Variants of a minibinder against human Mucin-6

Target, Mucin-6 (MUC6): GHCSLEGGSFVTTFDARPYRFHGTCTYILLQSPQLPEDGALMAVYDKSGVSHSETSLVAVVYLSRQDKIVISQDEVVTNNGEAKWLPYKTRNITVFRQTSTHLQMATSFGLELVVQLRPIFQAYVTVGPQFRGQTRGLCGNFNGDTTDDFTTSMGIAEGTASLFVDSWRAGNCPAALERETDPCS

Starting binder: SEEEKIKEIREEVKKLEYESDKLLEEAKKAGDQMAVRMLFNAIWLLLEALKTGDPEKISEALLRLSNALIEVAEKRGDPEAVELLLEAQELLRKALKTGDPELIKEAIKLIKEAAELLG

Structure prediction before any mutation:
Amino acid sequence: GHCSLEGGSFVTTFDARPYRFHGTCTYILLQSPQLPEDGALMAVYDKSGVSHSETSLVAVVYLSRQDKIVISQDEVVTNNGEAKWLPYKTRNITVFRQTSTHLQMATSFGLELVVQLRPIFQAYVTVGPQFRGQTRGLCGNFNGDTTDDFTTSMGIAEGTASLFVDSWRAGNCPAALERETDPCS
Amino acid sequence: SEEEKIKEIREEVKKLEYESDKLLEEAKKAGDQMAVRMLFNAIWLLLEALKTGDPEKISEALLRLSNALIEVAEKRGDPEAVELLLEAQELLRKALKTGDPELIKEAIKLIKEAAELLG
């Protein structure tokens, strides 16, 4: 399964459902029973232009009980706040430079992350077949059915990306900029 | 009956899931990313266990919820909540070994008491 985070806050789910959202928060990108120690892959978005509707990916975070691995657009890789030389290895995770412009995080539990650092900070998530039907977050549920990829953290399938994305906020941040900033004010 | 006991357990788990959502929102406000990731996962496992009604899956989901609440309780410095949750986990481990649904019901009661202390 492949999930992509591309410029302009575009996302394509494991079931190939494309969507775009506007938000300045940390979001749960992927959780699964296949991730050890309640692991979560998270995406950090921030403003990318003068308009509040222009947001882009600035970091990807893998958080578990023991590790908080951050890959950020400043090209620094940290674990638990400490900068790490590449290649960097834990028991289950290896982070290394794939090319001059790409980093890769490989794991023993079937998760692979490739981060494009330049020209635009983008991320590509790959999961093995054992994840089928067992994922949640912004990358969808990987069940082969695009109609329920917008399933919220409370298990409700939504018709719009904004409600779905807002349910996966993982920080103290406002709801995604949406209709309440509508021009009728 | 056994079916009636499982129905009661499922109803109580639904209530815990609602309370866990409140605690999740509080963890987001506090910037507690460790608790946030654990609560997201625990809520998901509870919802999945409720689909099947399998007492083994319910017990496993409740163990994960208890882990998440211990994280919250330790950050708040609430040793009474931690003690209740550790006791609930022991009951759940026994329930997984014996298959006794009454142990699951007792564990849920303790988890609810801990959640009330934390809310």

All structures and changes in binding described here come from computation, not measurement.

The first mutant, Q33G, removes a side chain on binder helix 2 that hydrogen-bonds to target Lys68. Predicted binding is severely impaired, so the starting design remains the reference, the best design so far. No reliable docking emerges. Glycine offers little contact surface and tends to weaken helices, and either could be responsible.

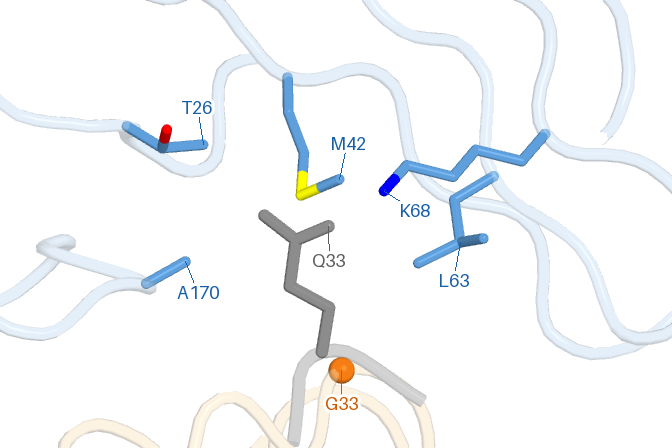
Q33G near target Met42, Leu63 and Lys68, with the old side chain gray, the new orange and target residues blue. Only one of the repeated predictions is pictured each time, with dashes for its possible hydrogen bonds; the discussion ignores those that don't recur across predictions.

W44H replaces a helix 2 tryptophan lying against target Gln31 to Pro33 and Gln134 to Arg136. When it is modeled, the complex is greatly destabilized. The binder has no convincing placement, probably because the smaller, more polar histidine cannot cover the same surface.

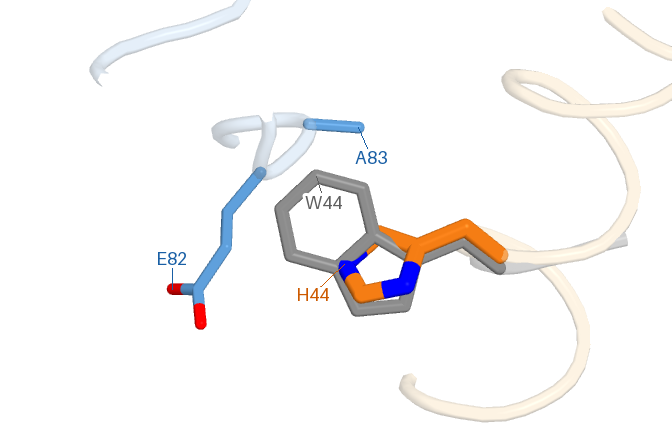
W44H, with the binders superposed, near target Glu82 and Ala83.

Q33F puts an aromatic ring in place of the glutamine that bonds to target Lys68. This mutant is predicted to be roughly on par with the reference and is not kept. The ring rests against target Thr26, Ala170 and Gly171, packing that may just repay the lost hydrogen bond.

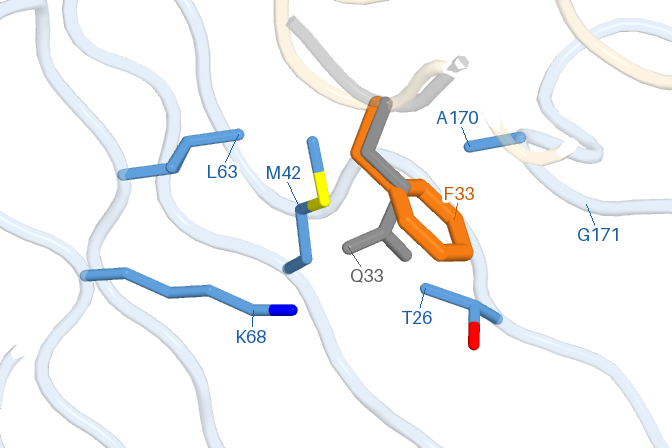
Q33F among target Thr26, Lys68, Ala170 and Gly171.

Q33L exchanges the same glutamine, and its bond to target Lys68, for leucine. Compared with the reference, it produces tighter predicted binding and is carried forward. Leu33 contacts target Met42 and Ala170, while binder Phe40 gains contact with target Arg169. This patch appears to favor a nonpolar side chain, with leucine fitting better than the bulkier phenylalanine.

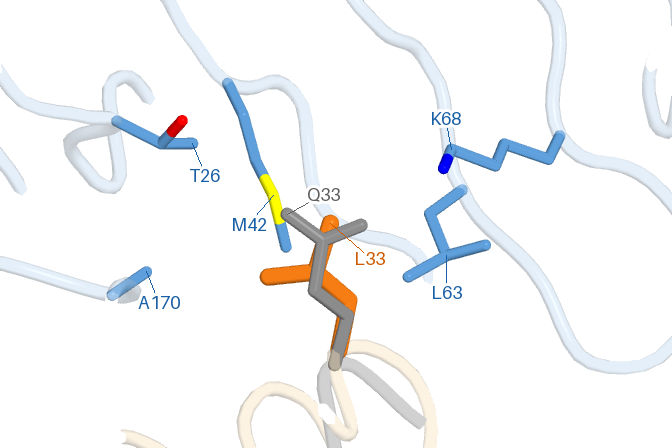
Q33L among target Met42, Leu63, Lys68 and Ala170.

The next mutant combines K28Q and W44Q. Binder Lys28, on helix 1, touches target Arg169 and Ala170 and hydrogen-bonds to the backbone at Arg169 and Asn172, while binder Trp44 covers the target around Pro33 and Arg136. The variant is expected to engage the target far less strongly than the reference and is dropped. Its position is unresolved. Losing the large ring is a plausible cause, given W44H, but the two replacements cannot be separated.

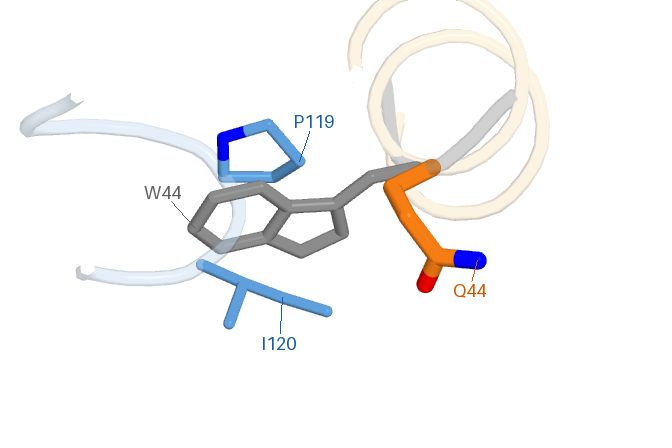
W44Q, with the binders superposed, near target Pro119 and Ile120.

M34N and M38N replace two methionines on helix 2. The first leans on target Leu63 and Arg65, and the second only grazes target Asp38 and Arg65. Predicted binding is impaired, and the reference stands. Both asparagines make only marginal contact, and binder Leu33 loses target Ala170. Despite some new contacts elsewhere, asparagine may be too short here, and it is also a poor helix former.

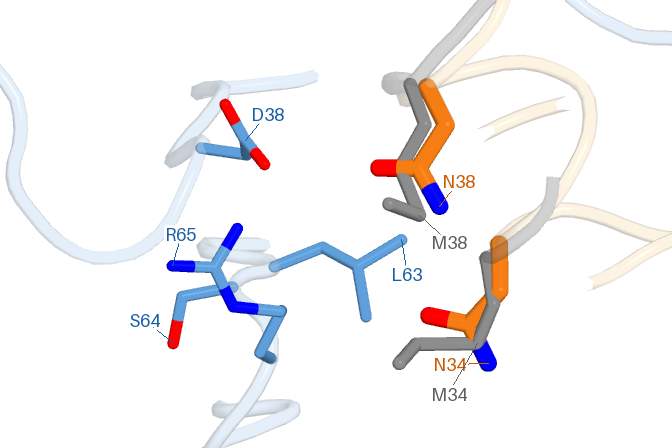
M34N and M38N beside target Asp38, Leu63, Ser64 and Arg65.

V36K puts lysine where a helix 2 valine sits against target Ala170. In the model, the complex is strongly destabilized. No trustworthy arrangement is found, and I suspect that this close nonpolar contact cannot accommodate a long, charged side chain.

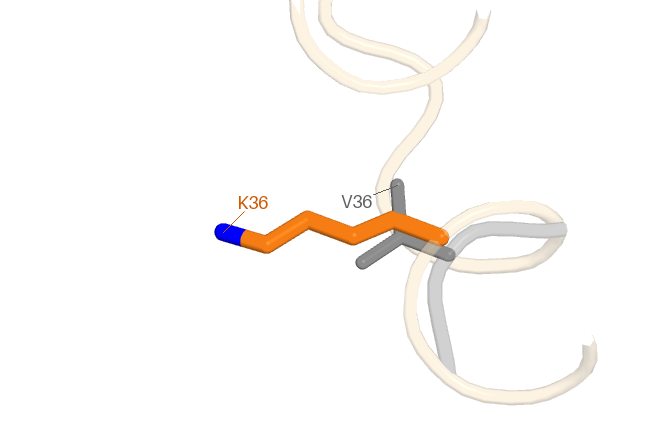
V36K, with the binders superposed and no target residue close enough to draw.

M34Q comes paired with R64K. Binder Met34 contacts target Leu63 and Arg65, and Arg64, on binder helix 3, forms a salt bridge with target Asp38. The prediction is a tighter binder, which becomes the reference. Gln34 retains the contact with target Leu63 and adds a hydrogen bond to the backbone of target Ser64. Lys64 keeps the salt bridge and also lies against Asp38. Glutamine may supply the reach that asparagine lacks, although either replacement could account for the gain.

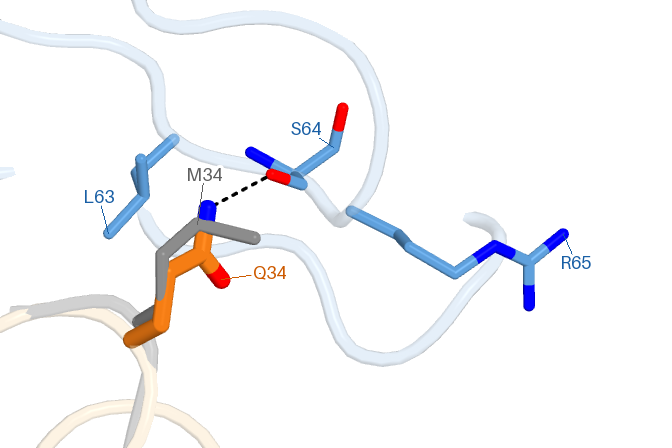
M34Q beside target Leu63, Ser64 and Arg65.

K28N with W44Q alters the lysine running along target Arg169 to Asn172 and the tryptophan covering target Ser32, Pro33 and Arg136. Against the reference, the pair produces much looser computed binding. The binder docks differently, with Asn28 at target Arg17, Pro18 and Phe150, and Gln44 at target Phe10. The move suggests that the original site depends on at least one of the replaced residues.

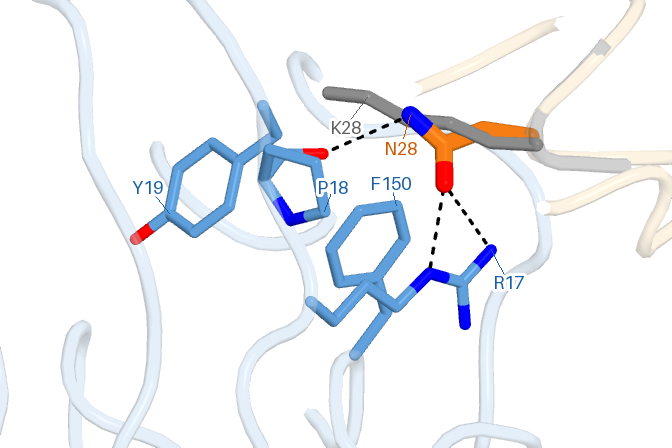
K28N, with the binders superposed, near target Arg17, Pro18 and Phe150.

D21H, L33V and R37E arrive together. Binder Asp21 touches target Met154, and binder Leu33 touches target Met42 and Ala170. Binder Arg37 hydrogen-bonds to the target backbone at Glu37 and Asp38 and stretches across Gly39, Ala40, Leu63 and Ser64. This variant is predicted to engage the target far more weakly than the reference. His21 and Val33 keep target Met154 and Met42, respectively, but the new glutamate loses those bonds to the target backbone, and binder Phe40 loses target Arg169 and Ala170. Reversing a charge beside an acidic loop is the likeliest cause, though it is not tested alone.

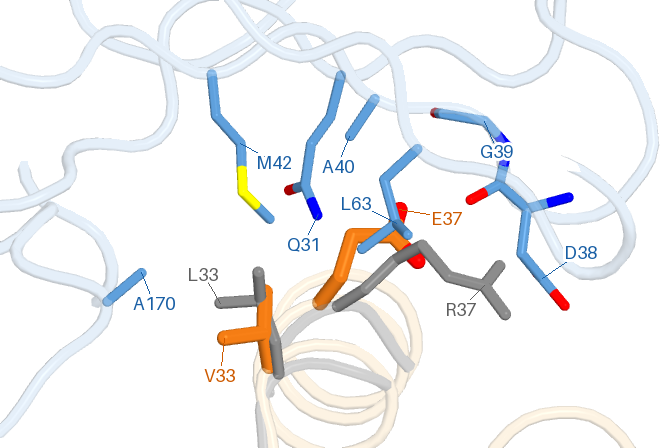
R37E and L33V among target Gln31, Asp38, Met42 and Leu63.

K28Y places tyrosine where the binder's lysine follows the target loop from Arg169 to Asn172. Computed binding is badly impaired, and no dependable complex results. A rigid ring may be unable to reproduce the lysine's hydrogen bond to the backbone of target Arg169.

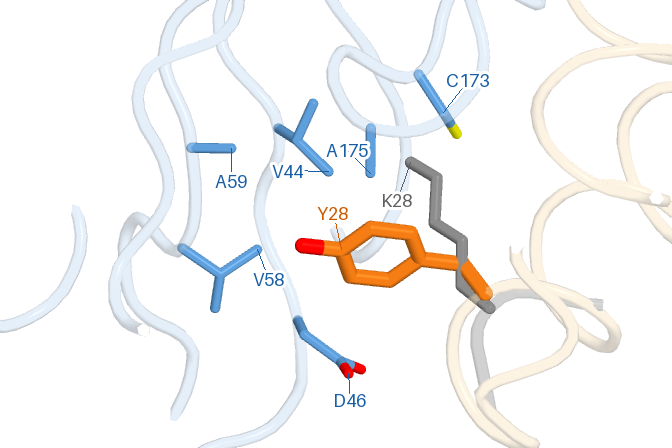
K28Y, with the binders superposed, near target Val44, Asp46, Val58 and Cys173.

K64T shortens the binder residue that pairs with target Asp38. When this is modeled, the complex is greatly destabilized. The binder settles in another orientation, with Thr64 bonding to the backbone of target Asn172. Since arginine and lysine both support the original arrangement, a long, positive side chain seems important here.

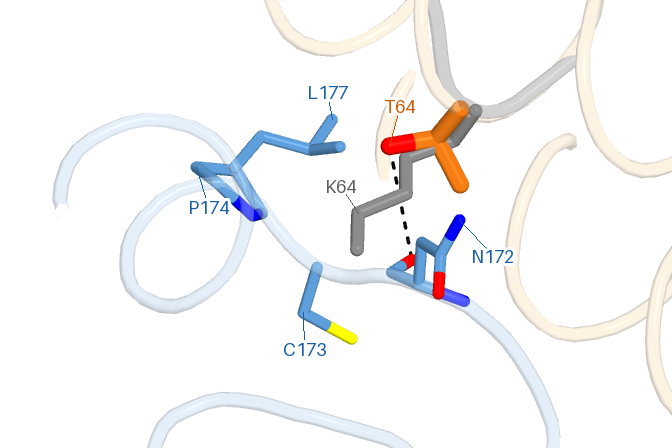
K64T, with the binders superposed, near target Asn172, Cys173 and Pro174.

Another mutant combines E17I, D21R and N67E. On binder helix 1, Glu17 brushes target Met154 and Asp21 rests against it, while Asn67 on helix 3 has no consistent partner. The mutant is predicted to bind more tightly and becomes the reference. Arg21 keeps the Met154 contact and adds a hydrogen bond to target Ser153, whereas Ile17 remains peripheral. Glu67 forms a salt bridge with target Arg65, despite sitting near the negative charge of target Asp38. The new polar contacts probably help, but no single replacement can be credited.

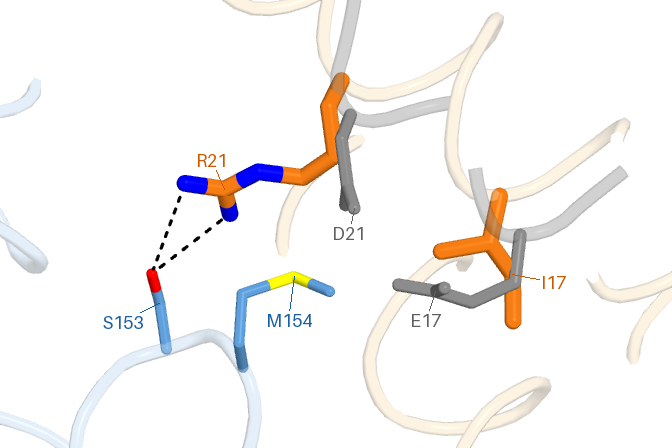
D21R and E17I beside target Ser153 and Met154.

K28Y is now made in this reference, where Lys28 contacts target Arg169 to Gly171 and bonds to the Arg169 backbone. It produces looser predicted binding and is not kept, though the penalty is smaller than before. Tyrosine lies along the same residues without the hydrogen bond, and binder Leu33 loses target Met42 and Leu63. Packing alone apparently does not substitute for the lysine.

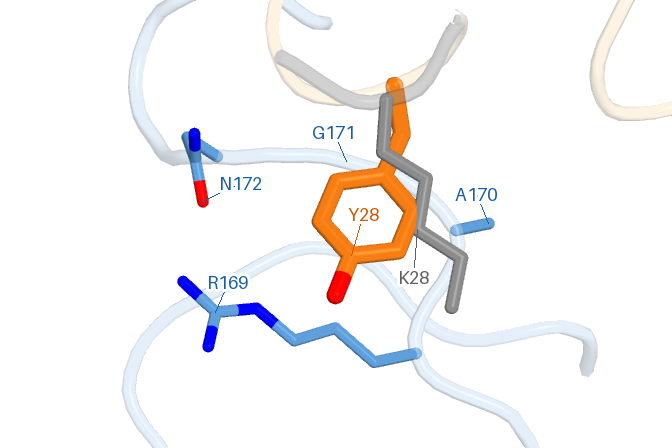
K28Y beside target Arg169, Ala170, Gly171 and Asn172.

The best design overall carries E17I, D21R, Q33L, M34Q, R64K and N67E. It has a confidently modeled interface and is predicted to bind far better than the start.

Its sequence: SEEEKIKEIREEVKKLIYESRKLLEEAKKAGDLQAVRMLFNAIWLLLEALKTGDPEKISEALLKLSEALIEVAEKRGDPEAVELLLEAQELLRKALKTGDPELIKEAIKLIKEAAELLG

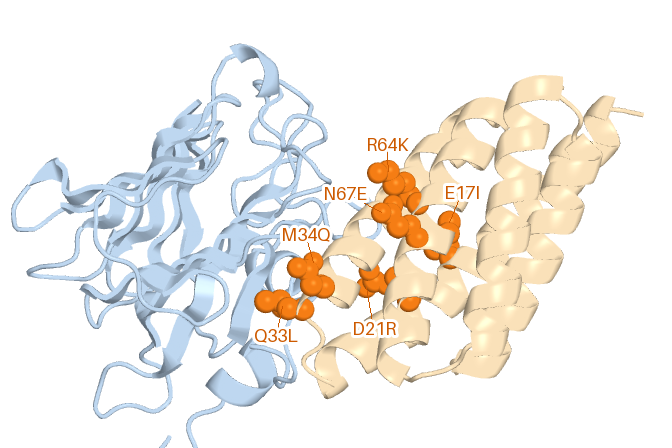
The whole final complex, with the target pale blue, the binder pale orange and side chains that differ from the start as orange spheres.

The predictions favor a binder whose helix 2 supplies well-fitted nonpolar side chains: leucine at 33 against target Met42 and Leu63, compact valine at 36 against target Ala170, and tryptophan at 44 against target Arg136. Binder Phe40, Asn41 and Leu47 also sit in the interface but are never varied.

Around these, they favor long polar side chains. Binder Arg37 and Lys64 bring positive charge to the target's acidic loop at Asp38, and binder Lys28 bonds to the backbone of target Arg169. Binder Gln34, Arg21 and Glu67 reach target Ser64, Ser153 and Arg65, respectively, though each is supported only in combination. The predictions argue against glycine at 33, lysine at 36, a smaller residue at 44, tyrosine at 28 and threonine at 64, and, less directly, against an acid at 37 or paired asparagines at 34 and 38.